# Varying the interface of a nanobody against a DUF1508 protein

The target was a DUF1508 domain-containing protein from Flavobacteriaceae, and the sequence used may represent a single domain of it. The binding site lay mostly across strands and loops, with one lysine contributed by a helix.

Target sequence: MIKIDKKKGGLFQFKLKSNNGRTLLKSIPFSSKEKLDNTLNDIKALKGAKAKLFERKTNTDGKFLVELKNSVGEIVGSSGLYSSEAGMENGILNITNSIELGIK

Starting nanobody (VHH) sequence: DVQLVESGGGLVQAGGSLRLSCAASGFTFSDHIMYWGRQAPGKGREWVSFIYQGSRRTAYASSVKGRFTISRDNAKNTLYLQMNNLKPEDTALYYCAKFQFEGLEDTFSWGQGTQVTVSS

Predicted complex (target, then binder):
């Protein structure tokens, strides 16, 4: 599910959460609710094209993460860290489900 | 590795204009959201403006909207801030920053800053 937070300075951010409330992914800041909503709609339209939606990465400590991309390939969010590639792939499935469930 | 070098600051009278530049190196500039921030004496650091990777999407703090324009040249790895109709309250150290994620944490790499002083 998707949670939208209003940050200091009038900025907005979305978080993708698991069923038990754990944060799976956090977005970049947005200067308005409208820009955030437009990005969410763009991402929802891409949900069936996981190869376009996600960029898989390994950090310098050997941990895995995924970056969320919009329709033009710009990074709009980042996942938590995973200790294995299999864990990251399971995380991608959970993130995708959170996008499909939408805002609650 | 990351270097951000600001320039273009100085002393200017109220109503004047300045253009700040930030030369970036040590990372893929076009992949990152870039920020201008400022810190007035005795105050905390505040964000001024940021620009997304594609150059078309920008954001401004309410105190500078309509007067400041952020831009970037991805071919030259350079970030800009055009400041018009400057006011004494714009006096601050202006710095650019590279936005990045470390997992779920937002982090920034900062430049050293360039001083802007607006006299009445």
């Amino acid at each position: 599910m998707i949670k939208i937070d209003k940050k200091k300075g009038g900025l907005f951010q979305f978080k993708l959460k698991s069923n038990n409330g754990r944060t799976l992914l956090k977005s970049i800041p947005f200067s308005s609710k409208e820009k955030l909503d437009n990005t969410l709609n763009d991402i929802k339209a891409l949900k069936g094209a996981k190869a376009k939606l996600f960029e898989r990465k390994t950090n310098t400590d050997g941990k895995f993460l995924v970056e969320l991309k919009n329709s033009v390939g710009e990074i709009v969010g980042s996942s938590g860290l995973y200790s294995s590639e299999a864990g990251m792939e399971n995380g991608i499935l959970n993130i995708t489900n959170s996008i499909e469930l939408g805002i609650k | 590795d990351v270097q951000l070098v600001e320039s273009g600051g100085g002393l200017v009278q109220a109503g004047g204009s300045l253009r700040l530049s930030c030369a970036a190196s040590g990372f893929t500039f076009s992949d990152h959201i870039m920020y201008w921030g400022r810190q007035a004496p005795g105050k905390g650091r505040e964000w001024v403006s940021f620009i997304y990777q594609g150059s078309r999407r920008t954001a401004y703090a309410s105190s500078v909207k309509g007067r400041f324009t952020i831009s970037r040249d991805n071919a030259k790895n350079t970030l800009y801030l055009q400041m018009n109709n400057l006011k004494p309250e714009d006096t601050a150290l202006y710095y650019c920053a590279k936005f990045q994620f470390e997992g779920l944490e937002d982090t920034f790499s900062w430049g050293q800053g360039t001083q802007v002083t607006v006299s009445s």

All structures here were modeled, and every effect on binding is a prediction, not a measurement. Residues are numbered sequentially along each chain, without an antibody numbering scheme.

In the starting model, the nanobody's I33, Y52, F99 and F101 gathered around target I28 and P29, while framework residues W47 and F50 covered target L11. CDR2 made polar contacts with target K35, E74 and I75. In CDR3, L104 rested against target T23, L25, S79 and G80, and D106 formed salt bridges with target K7 and K26. Each variant was made from the best design so far, called the template, and ranked against it.

1. R56K, in CDR2, ranked about the same as the starting design. Neither the arginine nor the lysine held a steady contact with the target. Exchanging one long, positive side chain for another probably left the interface much as it was, and the template kept R56.

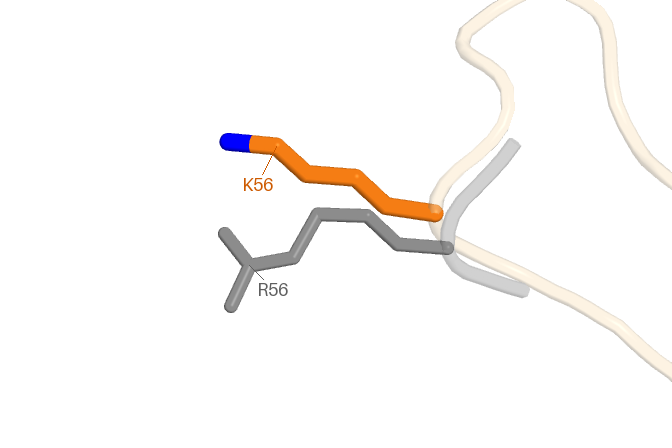
R56K, with the old side chain in gray and the new one in orange; target residues, blue in the close-ups, are too distant to be drawn here. Only one of the repeated predictions is pictured each time, with dashes for its possible hydrogen bonds; the discussion ignores those that don't recur across predictions.

2. Y52H, also in CDR2, ranked worse. The tyrosine had packed against target I28 and hydrogen-bonded to the backbone of target P29. Histidine also offers a ring and a polar group, but this variant could not be placed on the target with confidence. Its shorter reach may have been a handicap in this template.

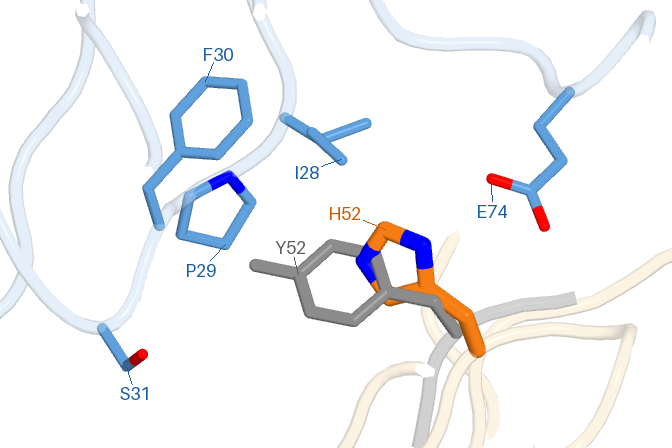
Y52H beside target I28, P29, F30, S31 and E74.

3. Y52S ranked worse than the template. Serine retains a hydroxyl but holds it close to the backbone, with no ring to cover target I28. Lost packing is a plausible cause, although the modeled complex was too uncertain to show it.

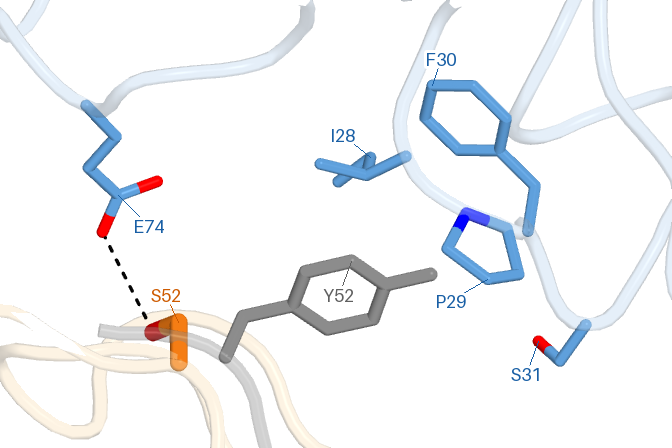
Y52S with target residues I28 to S31 and E74.

4. With Y52V, the design ranked worse and had no reliable binding geometry. Valine is hydrophobic, but its short, branched side chain cannot donate the hydrogen bond that tyrosine made to target P29. Nonpolar character alone seemed insufficient here.

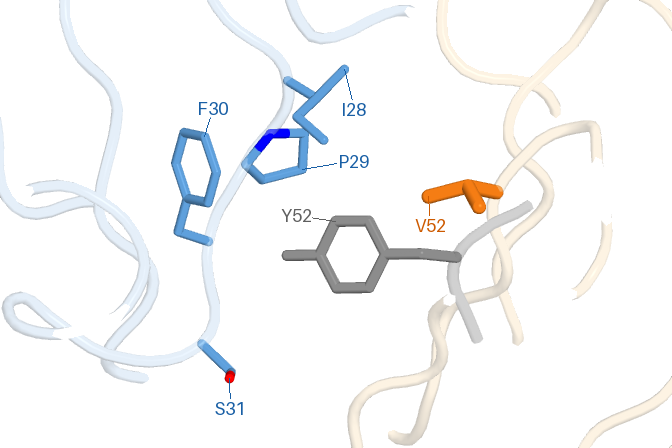
Y52V next to target I28, P29, F30 and S31.

5. F101W, in CDR3, ranked worse. The phenylalanine had fitted against target S27, I28, G77 and S78, whereas the tryptophan variant gave no trustworthy arrangement. The space between those stretches of the target may have been too tight for a fused double ring, and the mutation was dropped.

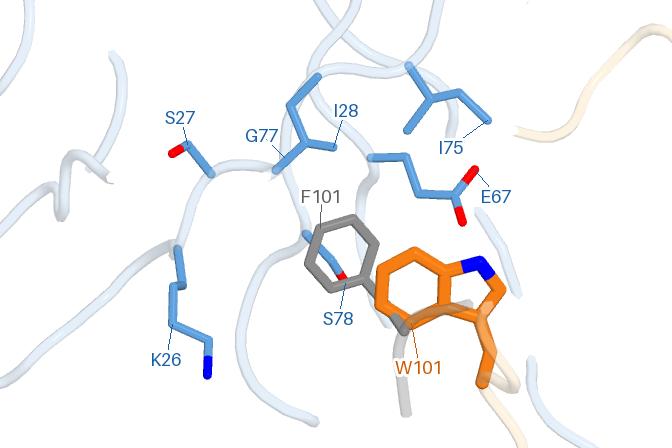
F101W laid onto the template's pose, near target K26, S27, I28, G77 and S78.

6. Back in CDR2, Y52I ranked worse. Isoleucine offers more hydrocarbon than valine for packing against target I28, but it is neither flat nor able to hydrogen-bond through its side chain. Either shortcoming could have mattered, since the uncertain model did not separate them.

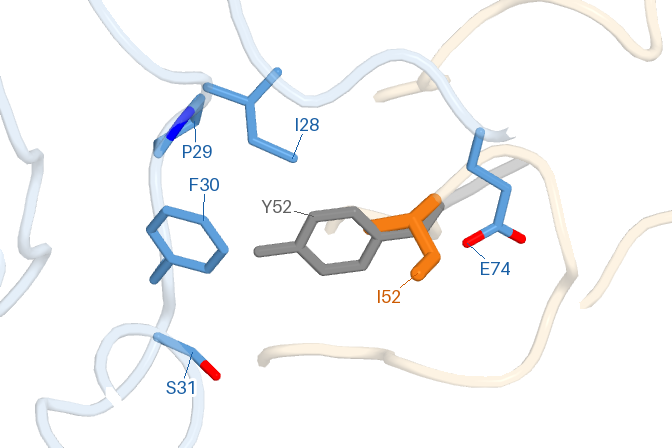
Y52I overlaid on the template's pose, with target I28 to S31 and E74.

7. The CDR3 mutation L104W ranked worse. Leucine had nestled among target T23, L25, S79 and G80 while its backbone hydrogen-bonded to target K26. With tryptophan, the nanobody's placement became doubtful. A much larger side chain may have been hard to accommodate without displacing that backbone, and L104 stayed.

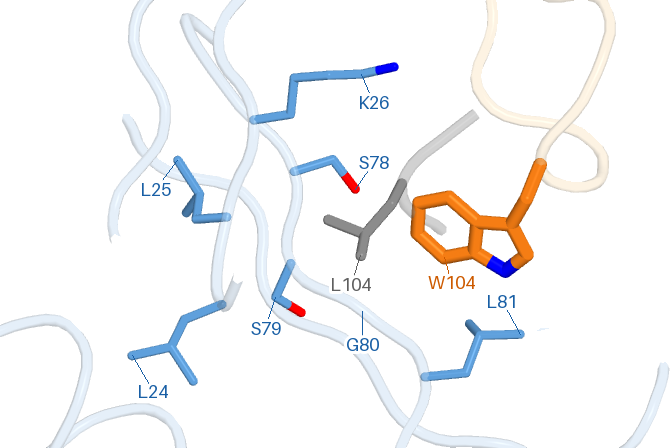
L104W superimposed on the template's pose, among target L24 to K26 and S78 to L81.

8. Y52Q ranked far worse. Glutamine could in principle donate a hydrogen bond to the backbone of target P29, as tyrosine did, but no dependable complex emerged. A flexible amide was probably a poor substitute for a rigid ring that also packed against target I28.

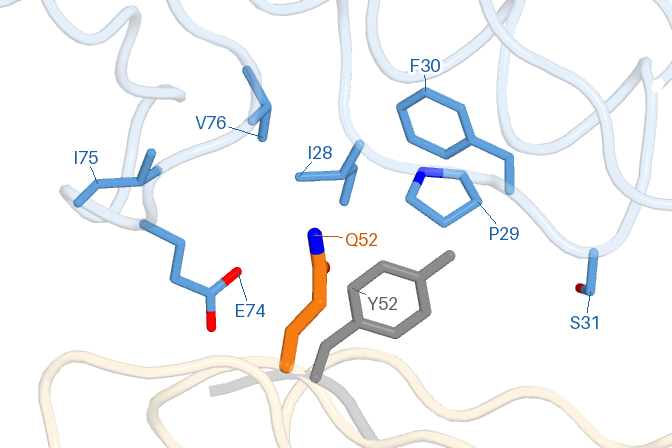
Y52Q with target I28 to S31 and E74 to V76.

9. Y52L ranked worse, and its contacts could not be assigned reliably. Leucine supplies hydrophobic bulk without an aromatic face or a polar group. Together with valine and isoleucine, it suggested that the surface at target I28 and P29 called for more than aliphatic packing. The starting design remained the template.

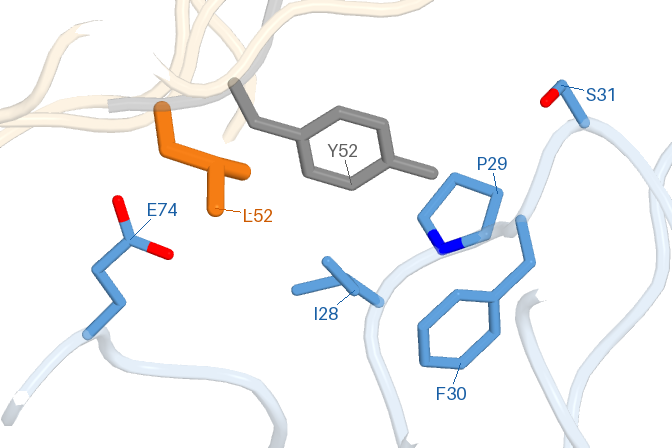
Y52L alongside target I28, P29, F30, S31 and E74.

10. T58E, in CDR2, left the ranking essentially unchanged. The threonine had hydrogen-bonded to target K35 through its backbone, while the glutamate only grazed that lysine. Placing opposite charges near each other did not produce a salt bridge in this model, and the mutation was not kept.

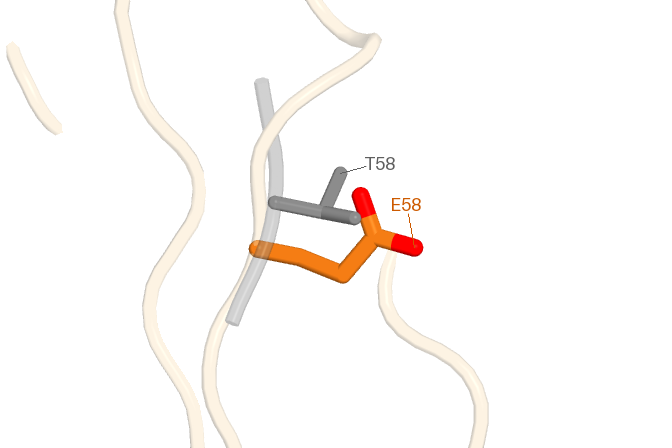
T58E, with no target residue near enough to be drawn.

11. R57D, one position earlier in CDR2, ranked better. The arginine had formed a salt bridge with target E74. The aspartate took a different partner, packing against target K35 and forming a salt bridge with it. A short acidic side chain was apparently well placed to meet this helix lysine, and it may have given up less flexibility than arginine in doing so. R57D was carried forward into the template.

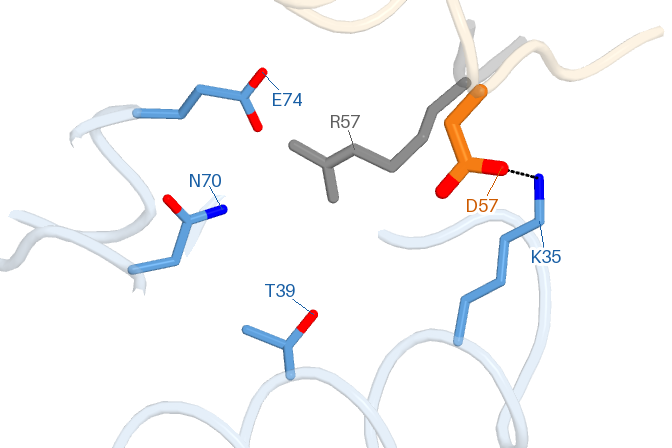
R57D with target K35, T39, N70 and E74.

12. G54A ranked about level with the new template. This CDR2 position kept its backbone hydrogen bond to target E74, and the nanobody's neighboring S55 gained a backbone hydrogen bond to the same residue. The methyl group seemed to be tolerated, but the added contact brought no clear benefit, so glycine stayed.

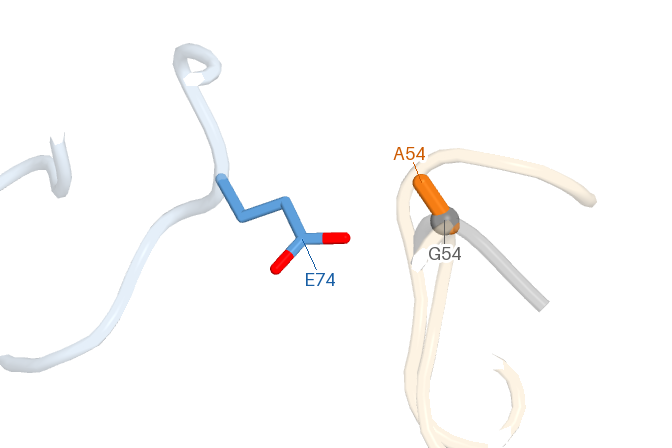
G54A beside target E74.

13. F101D made the design rank far worse. In place of the phenylalanine's packing on target S27, I28, G77 and S78, there was no credible docked arrangement. The likely cost was twofold: nonpolar surface was removed, and a charge was put where it would have to shed water.

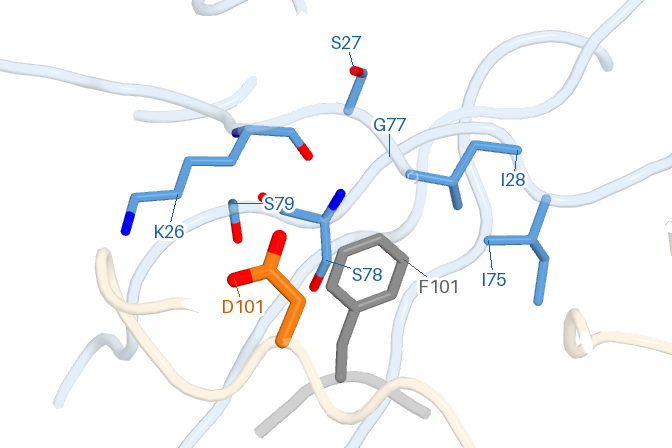
F101D among target K26 to I28, I75 and G77 to S79.

14. F101I ranked better. Isoleucine kept the packing against target S27 and S78 and added target K26, while giving up target I28 and G77. The backbone hydrogen bond from nanobody G103 to target S78 was also lost, so the contacts alone did not explain the gain. Set beside tryptophan and aspartate, the result suggested a preference for a compact hydrophobic side chain. The template now carried R57D and F101I.

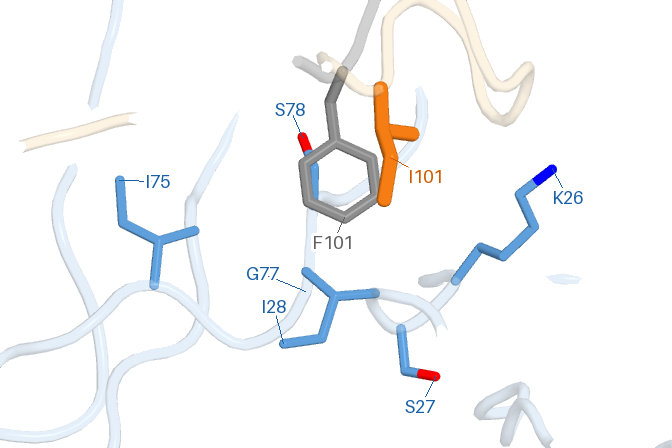
F101I among target K26, S27, I28, I75, G77 and S78.

15. In CDR1, D31Y ranked worse. The aspartate had only brushed target I75, and the tyrosine made no lasting contact despite its greater size. So small a change in contacts did not account for the decline. D31 was retained.

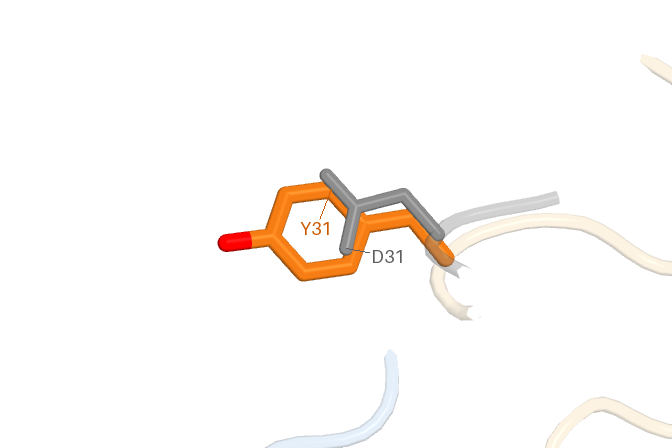
D31Y, with no target residue within drawing distance.

16. Y52H, this time on the template carrying R57D and F101I, ranked better. Here the tyrosine had packed against target I28 and P29. Histidine packed against target I28 and F30 and preserved the hydrogen bond to the backbone of target P29. Elsewhere, nanobody I33 gained packing on target P29, nanobody F50 reached target F30, and the backbone of nanobody R56 hydrogen-bonded to target K35. The smaller ring may have let these neighbors settle closer. The same mutation had ranked worse in variant 2, so its effect depended on R57D, F101I or both. Y52H joined the template.

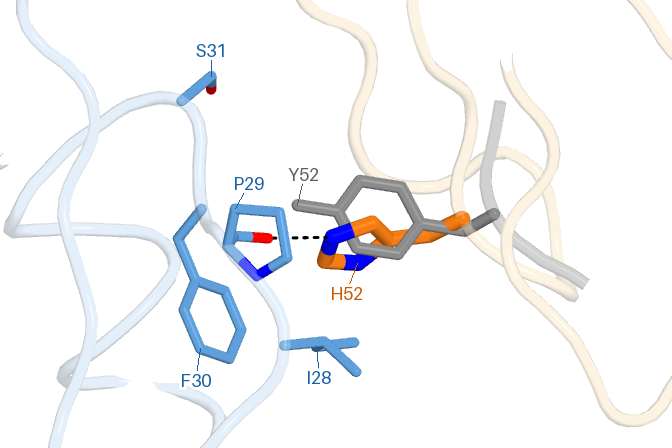
Y52H next to target I28, P29, F30 and S31.

17. H52R ranked far worse. The histidine had lain against target I28 and F30 while bonding to the backbone of target P29, but the arginine variant could not be positioned convincingly. Although arginine donates hydrogen bonds readily, its length and charge probably suited this largely nonpolar patch poorly. The template kept H52.

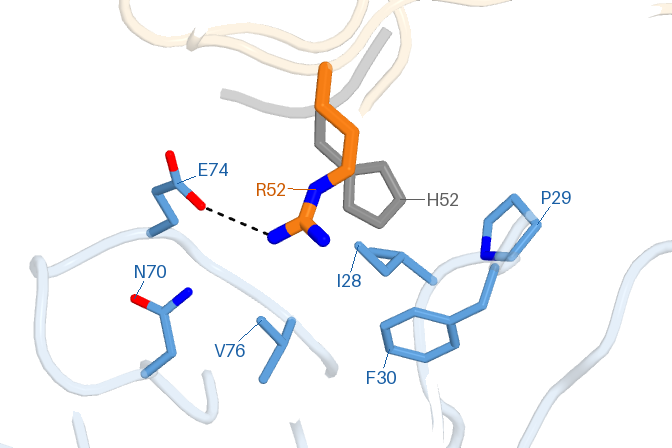
H52R with target I28, P29, F30, N70, E74 and V76.

18. G54R made no appreciable difference to the ranking. Arginine preserved the backbone hydrogen bond to target E74, added packing and a salt bridge with that residue, and hydrogen-bonded to the backbone of target V72. The cost of ordering and desolvating a long charged side chain may have offset these contacts. The mutation was not carried forward.

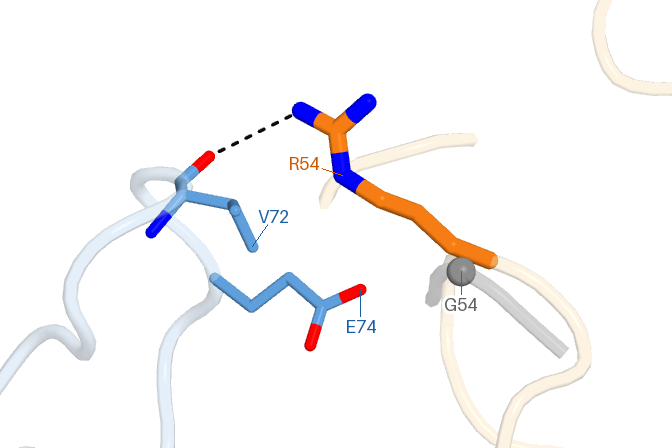
G54R beside target V72 and E74.

19. L104D ranked far worse than the template. The backbone hydrogen bond to target K26 survived, but the leucine's packing against target T23, L25, S79 and G80 disappeared. This suggested that the backbone bond could not compensate for replacing a fitted hydrophobic side chain with a charged one. Leucine was kept.

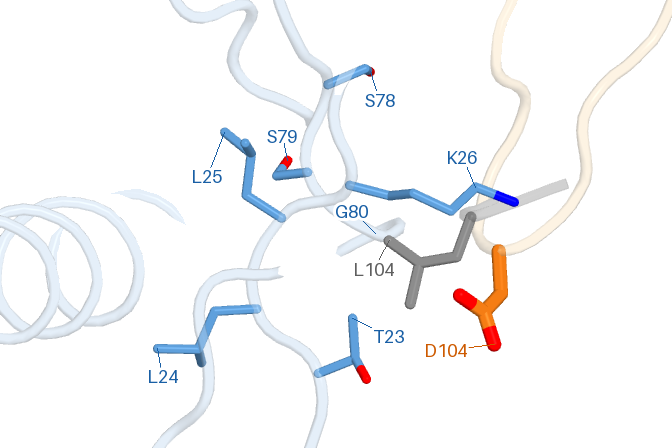
L104D among target T23 to K26 and S78 to G80.

The best design overall was variant 16, which combined Y52H, R57D and F101I. It ranked far better than the starting nanobody, and its interface was predicted with confidence.

Final nanobody sequence: DVQLVESGGGLVQAGGSLRLSCAASGFTFSDHIMYWGRQAPGKGREWVSFIHQGSRDTAYASSVKGRFTISRDNAKNTLYLQMNNLKPEDTALYYCAKFQIEGLEDTFSWGQGTQVTVSS

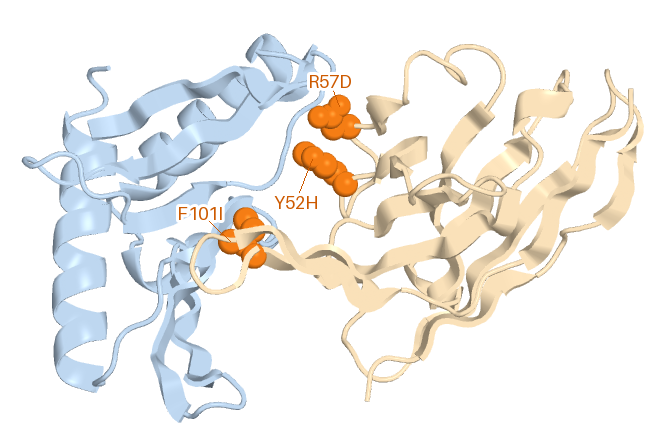
The whole final complex, with the target in pale blue, the nanobody in pale orange and the side chains that differ from the start as orange spheres.

Against this target, the predictions favored medium-sized hydrophobic side chains at CDR3 positions 101 and 104. Nanobody I101 lay against target K26, S27 and S78, and nanobody L104 against target T23, L25, S79 and G80. In CDR2, they favored a ring that could donate a hydrogen bond at position 52, facing target I28 to F30. Tyrosine was preferred in the starting design, and histidine once D57 and I101 were present. At position 57 they favored aspartate, which in the final model paired with target K35 and hydrogen-bonded to target S31.

Other contacts in the final model were never varied, so their importance remained untested. Nanobody I33 and F99 covered target I28 and P29, and framework W47 and F50 packed against target L11. Among the polar contacts, nanobody Q53 bonded to the backbone of target I75, E102 of CDR3 to target N59, and D106 of CDR3 to target K7 and K26.

The substitutions tried at nanobody positions 54, 56 and 58 offered no clear predicted gain, even when they added contacts. The choices to avoid, by these predictions, were tryptophan and especially aspartate at 101 or 104, tyrosine at 31, and the nonaromatic side chains tried at 52, above all glutamine and arginine.